# A minibinder for a bacterial DNA ligase, swap by swap

The target is a DNA ligase from Pseudomonadota, possibly a single domain of the protein. DNA ligases seal breaks in the DNA backbone.

Target sequence: MRHLPTVLLYLLLLPWSAAAAAPSPMLASQWRDGPDVSRYWVSEKLDGVRARWDGHALWTRAGNRIDAPDGFTRGWPRQPLDGELWAGRGRFEHASSTVRRYPPDAAAWRSLRLMVFDLPAHPGTFDQRLAALRVLFERTASPTLELIPQQRIADIRALRRQLEATVAAGGEGLMLHHQDNRYIAGRSAGLLKLKPWSDADARVVAHLPGKGRYAGMLGALLVERADGVRFRIGSGFKDVQRMAPPAIGSLVTYRYTGLTANGLPRFARFLRVREEAPAQTDKRLRRTPAPSPPGSGTRYR

The binder is a 74-residue miniprotein with three helices.

Starting design: DEEDREFEENMEYMYEELMNVIAGANESQRDQLRFRIYAVIRFLRRMIRNTSSPRERRKFRQLIELLELVLDDL

Structure prediction before any mutation:
Amino acid sequence: MRHLPTVLLYLLLLPWSAAAAAPSPMLASQWRDGPDVSRYWVSEKLDGVRARWDGHALWTRAGNRIDAPDGFTRGWPRQPLDGELWAGRGRFEHASSTVRRYPPDAAAWRSLRLMVFDLPAHPGTFDQRLAALRVLFERTASPTLELIPQQRIADIRALRRQLEATVAAGGEGLMLHHQDNRYIAGRSAGLLKLKPWSDADARVVAHLPGKGRYAGMLGALLVERADGVRFRIGSGFKDVQRMAPPAIGSLVTYRYTGLTANGLPRFARFLRVREEAPAQTDKRLRRTPAPSPPGSGTRYR
Amino acid sequence: DEEDREFEENMEYMYEELMNVIAGANESQRDQLRFRIYAVIRFLRRMIRNTSSPRERRKFRQLIELLELVLDDL
């Protein structure tokens, strides 16, 4: 069961395009607790269109040749490159529509760069591939080609701060690439993505009944956000919480990873019933200001 | 439950990679992907009818819901 989504992904993408029979690019796995962060190179996860430069042409993840305007790839090196066609933070739809449009709109392409993060034909470790990329980019002069900044982060606390700073600036998340990782086609344990999770609060409107194993228990909470939007939270409950669910009218904290096009939280899971924020502390007893009231925030994982 | 957490992580991976593909897919490829997603959803609905495990049935429903989100972006 746990591998079913991965099996379905392979089935959905089976022989995608015969015209682009090049090897599959290396793909990221999700960040999981445990790894020594100091063994990784960290970069911003860009919200654009994955693209491969083969030395002559650009190809999408779907295997389509990208018809860039004349001159876009002028001065680019002959080595294959992995990158992201990127229009800046929060500009994914612009990047996607621009890349897919034929004939290409040269004005729309002026906002795009290939943000390079790997050297797929190089046989070495990522330390070695990154060093080779840095040398390559010393010799490369193109306004459309950029090496994504890669940095070392000392520990998990510093990683969390970097994630929070990136998201606060409108970024999507982080990529972590293990220093010893060799390039492989497909999903790699040595290339990790870390997207923000957000915590938010909503009021319990109703209990939706469980079925089967959960017969006589909570199936899902129907909740309402402060803006009046209603949605379901069906995961994150222990069995005891399904038997004694959060009371109707109570405030609950849930965790989610991004929003749908309609503004609904994706992958929403219950965390806890929220305790009321403390009343403002008596000034005679305070040595520091009271914290800001609790609210939704972005956190990594 | 560890298995449930791994399942959810793999669902998020599937969603993210499908969205990466869609970002640069042409209309013919989008049509092919819609067709394949509908076929997978029909299979998952059959699995829901045929399984005796409520836990498995819930996971199949979660996959359908996620695939429907992908369809909304196609």

The starting site centers on the target's leucine-rich N-terminal stretch, from Met1 to Trp16, and also includes its Phe267. All structures and outcomes here come from computation, not from laboratory measurement. Each variant is built on the best design so far, the incumbent, and compared with it.

## 1. p.Tyr15Phe/p.Arg45Phe

The predicted effect of p.Tyr15Phe/p.Arg45Phe is a tighter hold on the target. In the binder's first helix, Phe15 keeps the tyrosine's packing against target Phe267 and adds Arg269. In the second, Phe45 rests against target Glu93, where the arginine had no steady partner. Binder Leu44 loses contact with target Leu8. Extra nonpolar packing may explain the gain, though neither swap can be credited alone. Both are carried forward.

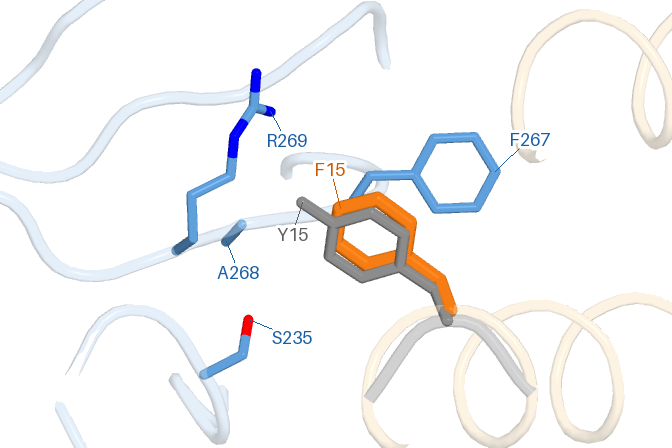
The p.Tyr15Phe swap near target Phe267 and Arg269, with the old side chain gray, the new one orange and target residues blue. These views use one predicted model apiece and draw its polar contacts as dashes; the discussion ignores those that don't recur across predictions.

## 2. p.Glu6Asp/p.Leu44Glu

The p.Glu6Asp/p.Leu44Glu variant is predicted to bind less strongly than the incumbent. Asp6, in helix 1, preserves the salt bridge and packing with target Arg2, while position 44, in helix 2, only grazes target Leu8 before and after. A charge beside that leucine could be costly, but the contacts do not settle which swap matters. Both are dropped.

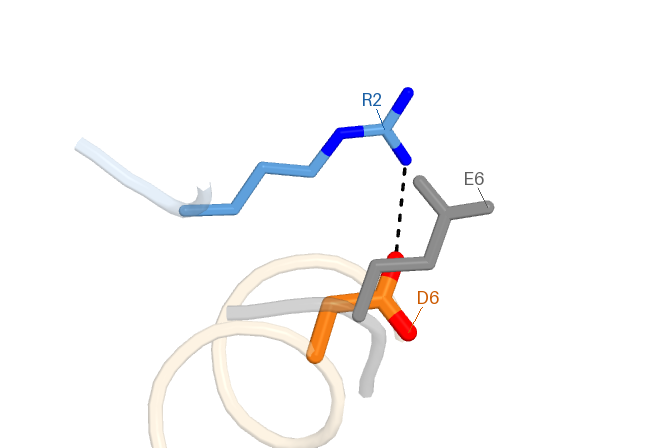
The p.Glu6Asp swap beside target Arg2.

## 3. p.Glu68Lys

Under p.Glu68Lys, the predicted affinity moves upward. Neither side chain at this helix 3 position has a steady target contact, although elsewhere binder Ser28 gains a hydrogen bond to the backbone of target Ala19. Reversing a charge can act at a distance, but the local contacts offer no explanation. Lys68 joins the incumbent.

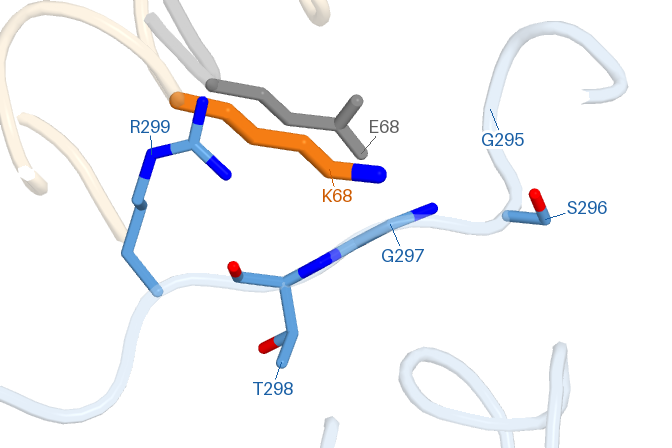
The p.Glu68Lys swap with target residues Gly295 to Arg299.

## 4. p.Asn20Val

The modeled complex suggests that p.Asn20Val loosens binding. Asn20, in helix 1, packs against target Tyr214 and hydrogen-bonds to Arg242 and the backbone of Gly234. Valine touches Arg213 and Tyr214, and its backbone bonds to Arg213, but its side chain cannot replace the amide's hydrogen bonds, a likely cause of the decline. Binder Leu69 also loses target Thr257. Asn20 stays.

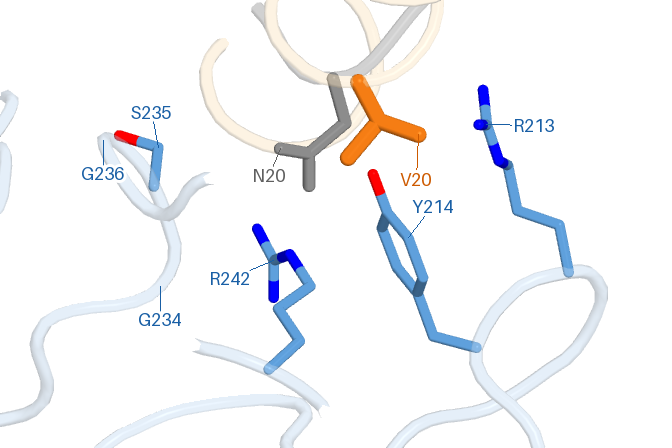
The p.Asn20Val swap among target Arg213, Tyr214, Gly234 and Arg242.

## 5. p.Asn20Tyr

For p.Asn20Tyr, the computed call on binding is unfavorable. Tyrosine also packs against target Arg213 and Tyr214, and likewise forfeits the bonds to Gly234 and Arg242. Together, the valine and tyrosine results suggest that a well-placed polar group matters more here than added packing. The incumbent stands.

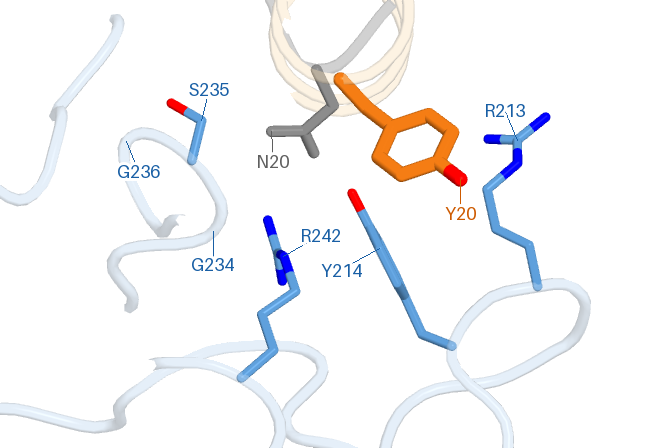
The p.Asn20Tyr swap among target Arg213, Tyr214, Gly234 and Arg242.

## 6. p.Glu16Pro/p.Gln29Asn

With p.Glu16Pro/p.Gln29Asn, modeled binding appears diminished. Pro16 still touches target Gly234 but gives up the glutamate's salt bridge to Arg232. Asn29, in helix 2, retains the packing against target Trp16, and binder Asp72 gains contact with target Lys195. The lost bridge and proline's tendency to distort helix 1 are plausible causes, though the swaps are not tested separately. Neither is kept.

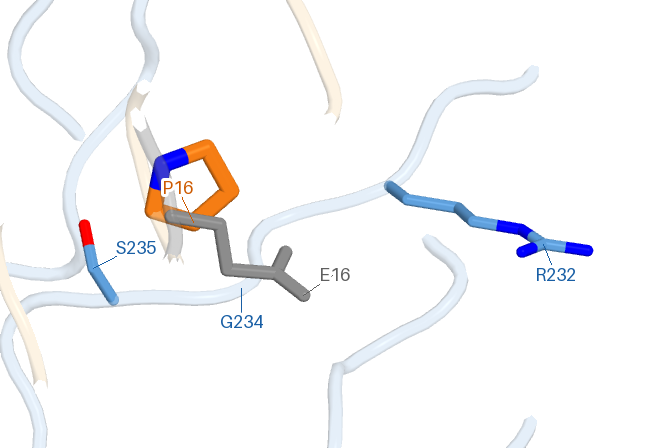
The p.Glu16Pro swap near target Arg232, Gly234 and Ser235.

## 7. p.Leu71Phe

The predicted effect of p.Leu71Phe is a looser hold. Leu71, in helix 3, just brushes target Lys193, and phenylalanine finds no steady partner. Binder Ile37 also loses its packing against target Leu12, so the larger ring may disturb how the helices sit together. Leu71 remains.

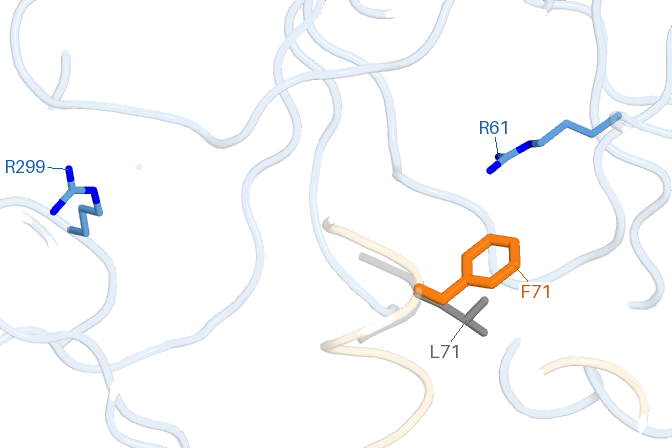
The p.Leu71Phe swap with target Arg61 and Arg299.

## 8. p.Arg36Tyr

The p.Arg36Tyr variant is expected to bind more weakly. From helix 2, Arg36 hydrogen-bonds to the backbone of target Leu12, Leu14 and Pro15, and packs against Leu12, Leu14 and Trp16. Tyrosine keeps only Trp16. Nearby, binder Ser28, Gln29 and Gln32 lose contacts with target Ala19, Trp16 and Ser17, respectively. Arginine can donate hydrogen bonds to several carbonyls at once, which may be what organizes this stretch. It is retained.

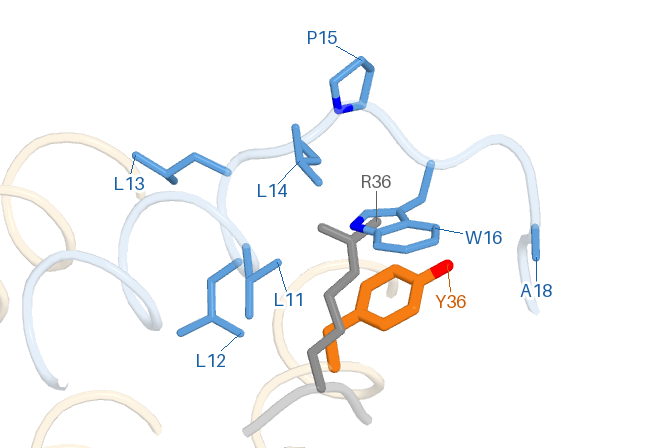
The p.Arg36Tyr swap beside target Leu12, Leu14, Pro15 and Trp16.

## 9. p.Glu56Lys/p.Lys68His

Under p.Glu56Lys/p.Lys68His, both in helix 3, computed affinity moves downward. Lys56 packs against target Met1 as the glutamate did, and His68 makes glancing contact with target Asp47 and Lys195. Binder Met11, Asn20 and Ile41 even gain packing, against target Phe267, Ser235 and Phe92, respectively. These contacts do not account for the decline, and the pair is discarded.

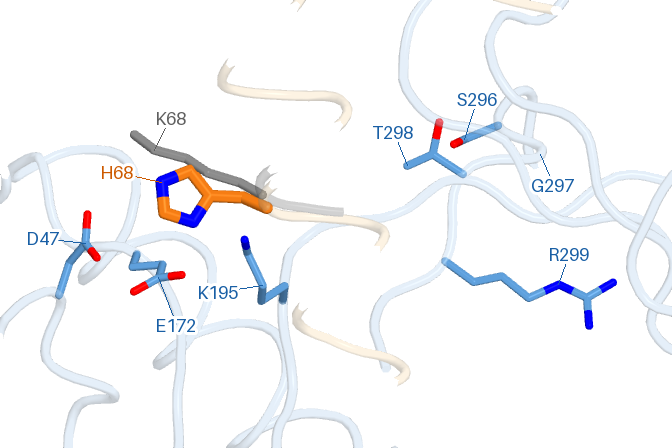
The p.Lys68His swap near target Asp47 and Lys195.

## 10. p.Glu3Gln

The modeled complex suggests that p.Glu3Gln leaves binding about the same. Glu3, at the start of helix 1, packs against target Arg2 without a salt bridge, and glutamine only skims it. Neither the charge nor the packing seems to contribute much. The incumbent keeps Glu3.

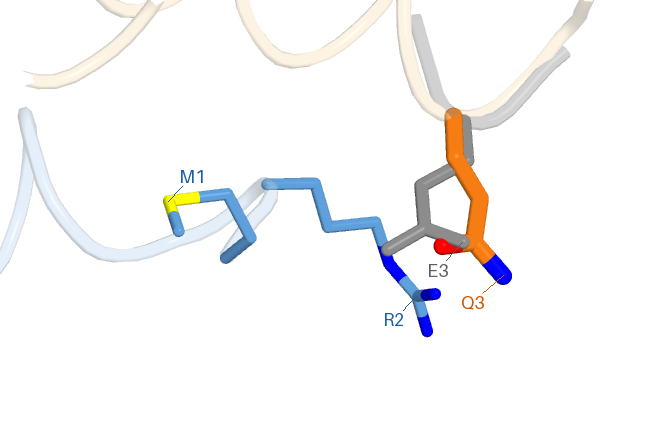
The p.Glu3Gln swap beside target Met1 and Arg2.

## 11. p.Phe15Met

For p.Phe15Met, the prediction for binding is unfavorable. Methionine holds on to target Phe267 but loses Arg269, while binder Asn20 gains packing against target Ser235. A flat, rigid ring may span this surface better than a flexible chain. Phe15 stays.

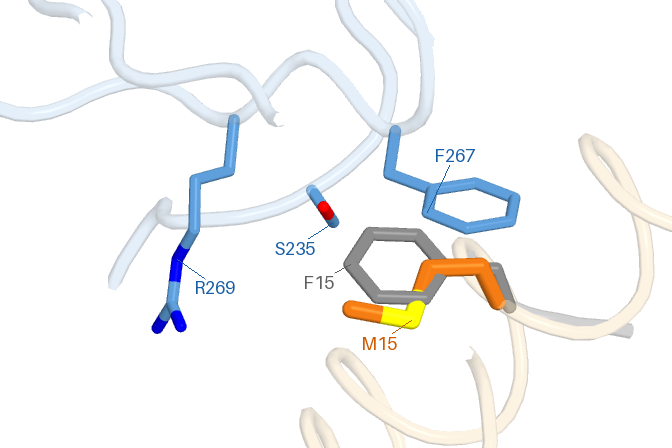
The p.Phe15Met swap near target Phe267 and Arg269.

## 12. p.Asp72Pro

With p.Asp72Pro, predicted binding appears greatly diminished. Asp72, near the end of helix 3, forms a salt bridge with target Lys45. Proline keeps the packing and backbone hydrogen bond with Lys193 and adds contact with Lys195, but the bridge disappears, as does the bond from binder Ser28 to target Ala19. Removing an acid from this lysine cluster is probably costly, and proline may also strain the helix. Asp72 is retained.

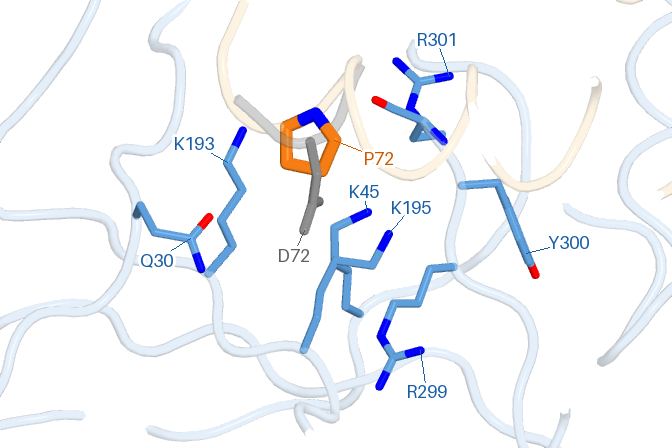
The p.Asp72Pro swap among target Lys45, Lys193 and Lys195.

## 13. p.Met14Val

The computed effect of p.Met14Val is a weaker grip. Met14, in helix 1, lies against target Pro5, Leu8 and Leu9. The shorter valine misses Leu8, although binder Asn10 picks up target Thr6. This hydrophobic patch seems to need methionine's reach, and valine is also a poorer helix former. The swap is dropped.

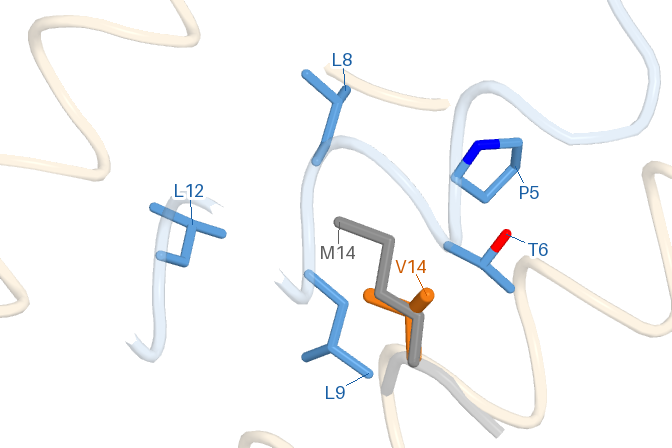
The p.Met14Val swap against target Pro5, Leu8 and Leu9.

## 14. p.Arg30Phe

The p.Arg30Phe variant is expected to bind far less strongly. Arg30, in helix 2, sits close to the like charge of target Arg187. Phenylalanine removes that pairing but makes no steady contact, while binder Asp72 gains packing against target Lys195. The contacts leave so large a decline unexplained. Arg30 stays.

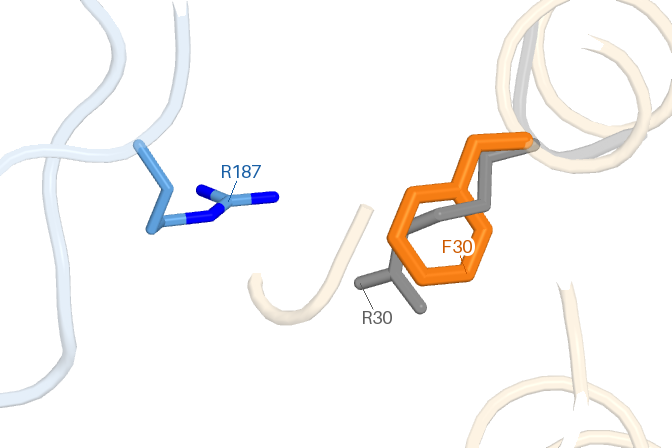
The p.Arg30Phe swap near target Arg187.

## 15. p.Arg34Glu

Under p.Arg34Glu, predicted affinity moves sharply upward. Arg34, in helix 2, packs against target Arg61 and lies near the positive charges of both Arg61 and Arg187. Glutamate packs against Arg61 and Ala62 and hydrogen-bonds to the Ala62 backbone. Binder Met11, Asn20 and Asp31 also gain packing, against target Phe267, Ser235 and Ala62, respectively. Trading repulsion for a complementary charge probably lets the helix settle against this loop. The swap is kept.

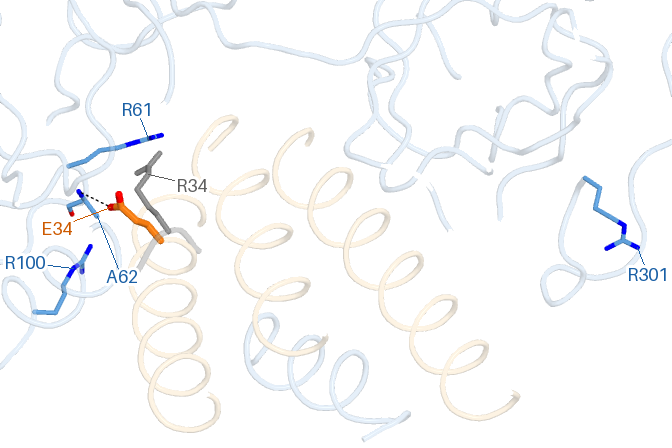
The p.Arg34Glu swap near target Arg61 and Ala62.

## The best design

The best design overall is p.Tyr15Phe/p.Arg34Glu/p.Arg45Phe/p.Glu68Lys. It is predicted to bind far better than the starting design, and its interface is modeled with confidence.

Final design: DEEDREFEENMEYMFEELMNVIAGANESQRDQLEFRIYAVIRFLFRMIRNTSSPRERRKFRQLIELLKLVLDDL

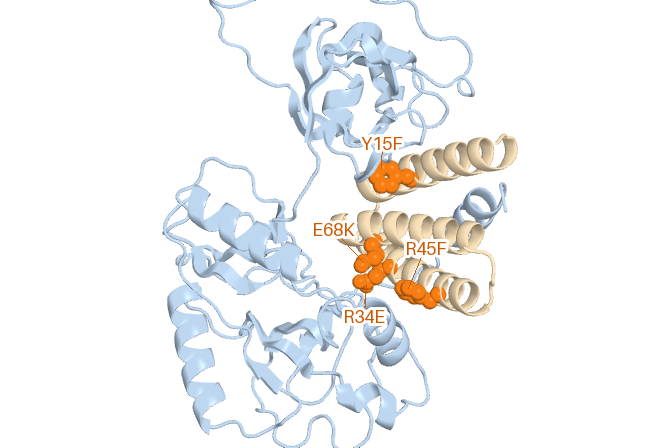
The final complex, with the target pale blue, the binder pale orange and the side chains that differ from the start as orange spheres.

## What this target wants

The predictions favor a hydrophobic face against the target's N-terminal leucines, with a long side chain at binder position 14 alongside Leu18, Leu33 and Val40. They favor phenylalanine at 15, against target Phe267 and Arg269. Phe45 meets target Phe92 and Glu93 in the final model, though its contribution is never isolated.

Among the binder's polar residues, they favor Asn20 for target Gly234 and Arg242, and Arg36 for the backbone around target Leu12 to Pro15. Acids suit position 34, near target Arg61, and position 72, among the target's lysines. Lysine is preferred to glutamate at 68, and in the final model it forms a salt bridge with target Asp47. Position 3 tolerates losing its charge.

The predictions argue against arginine at 34, proline at 72, and aromatic rings at 20, 30, 36 or 71. Removing a like charge is not always enough: Arg30 is strongly preferred to phenylalanine despite lying near target Arg187.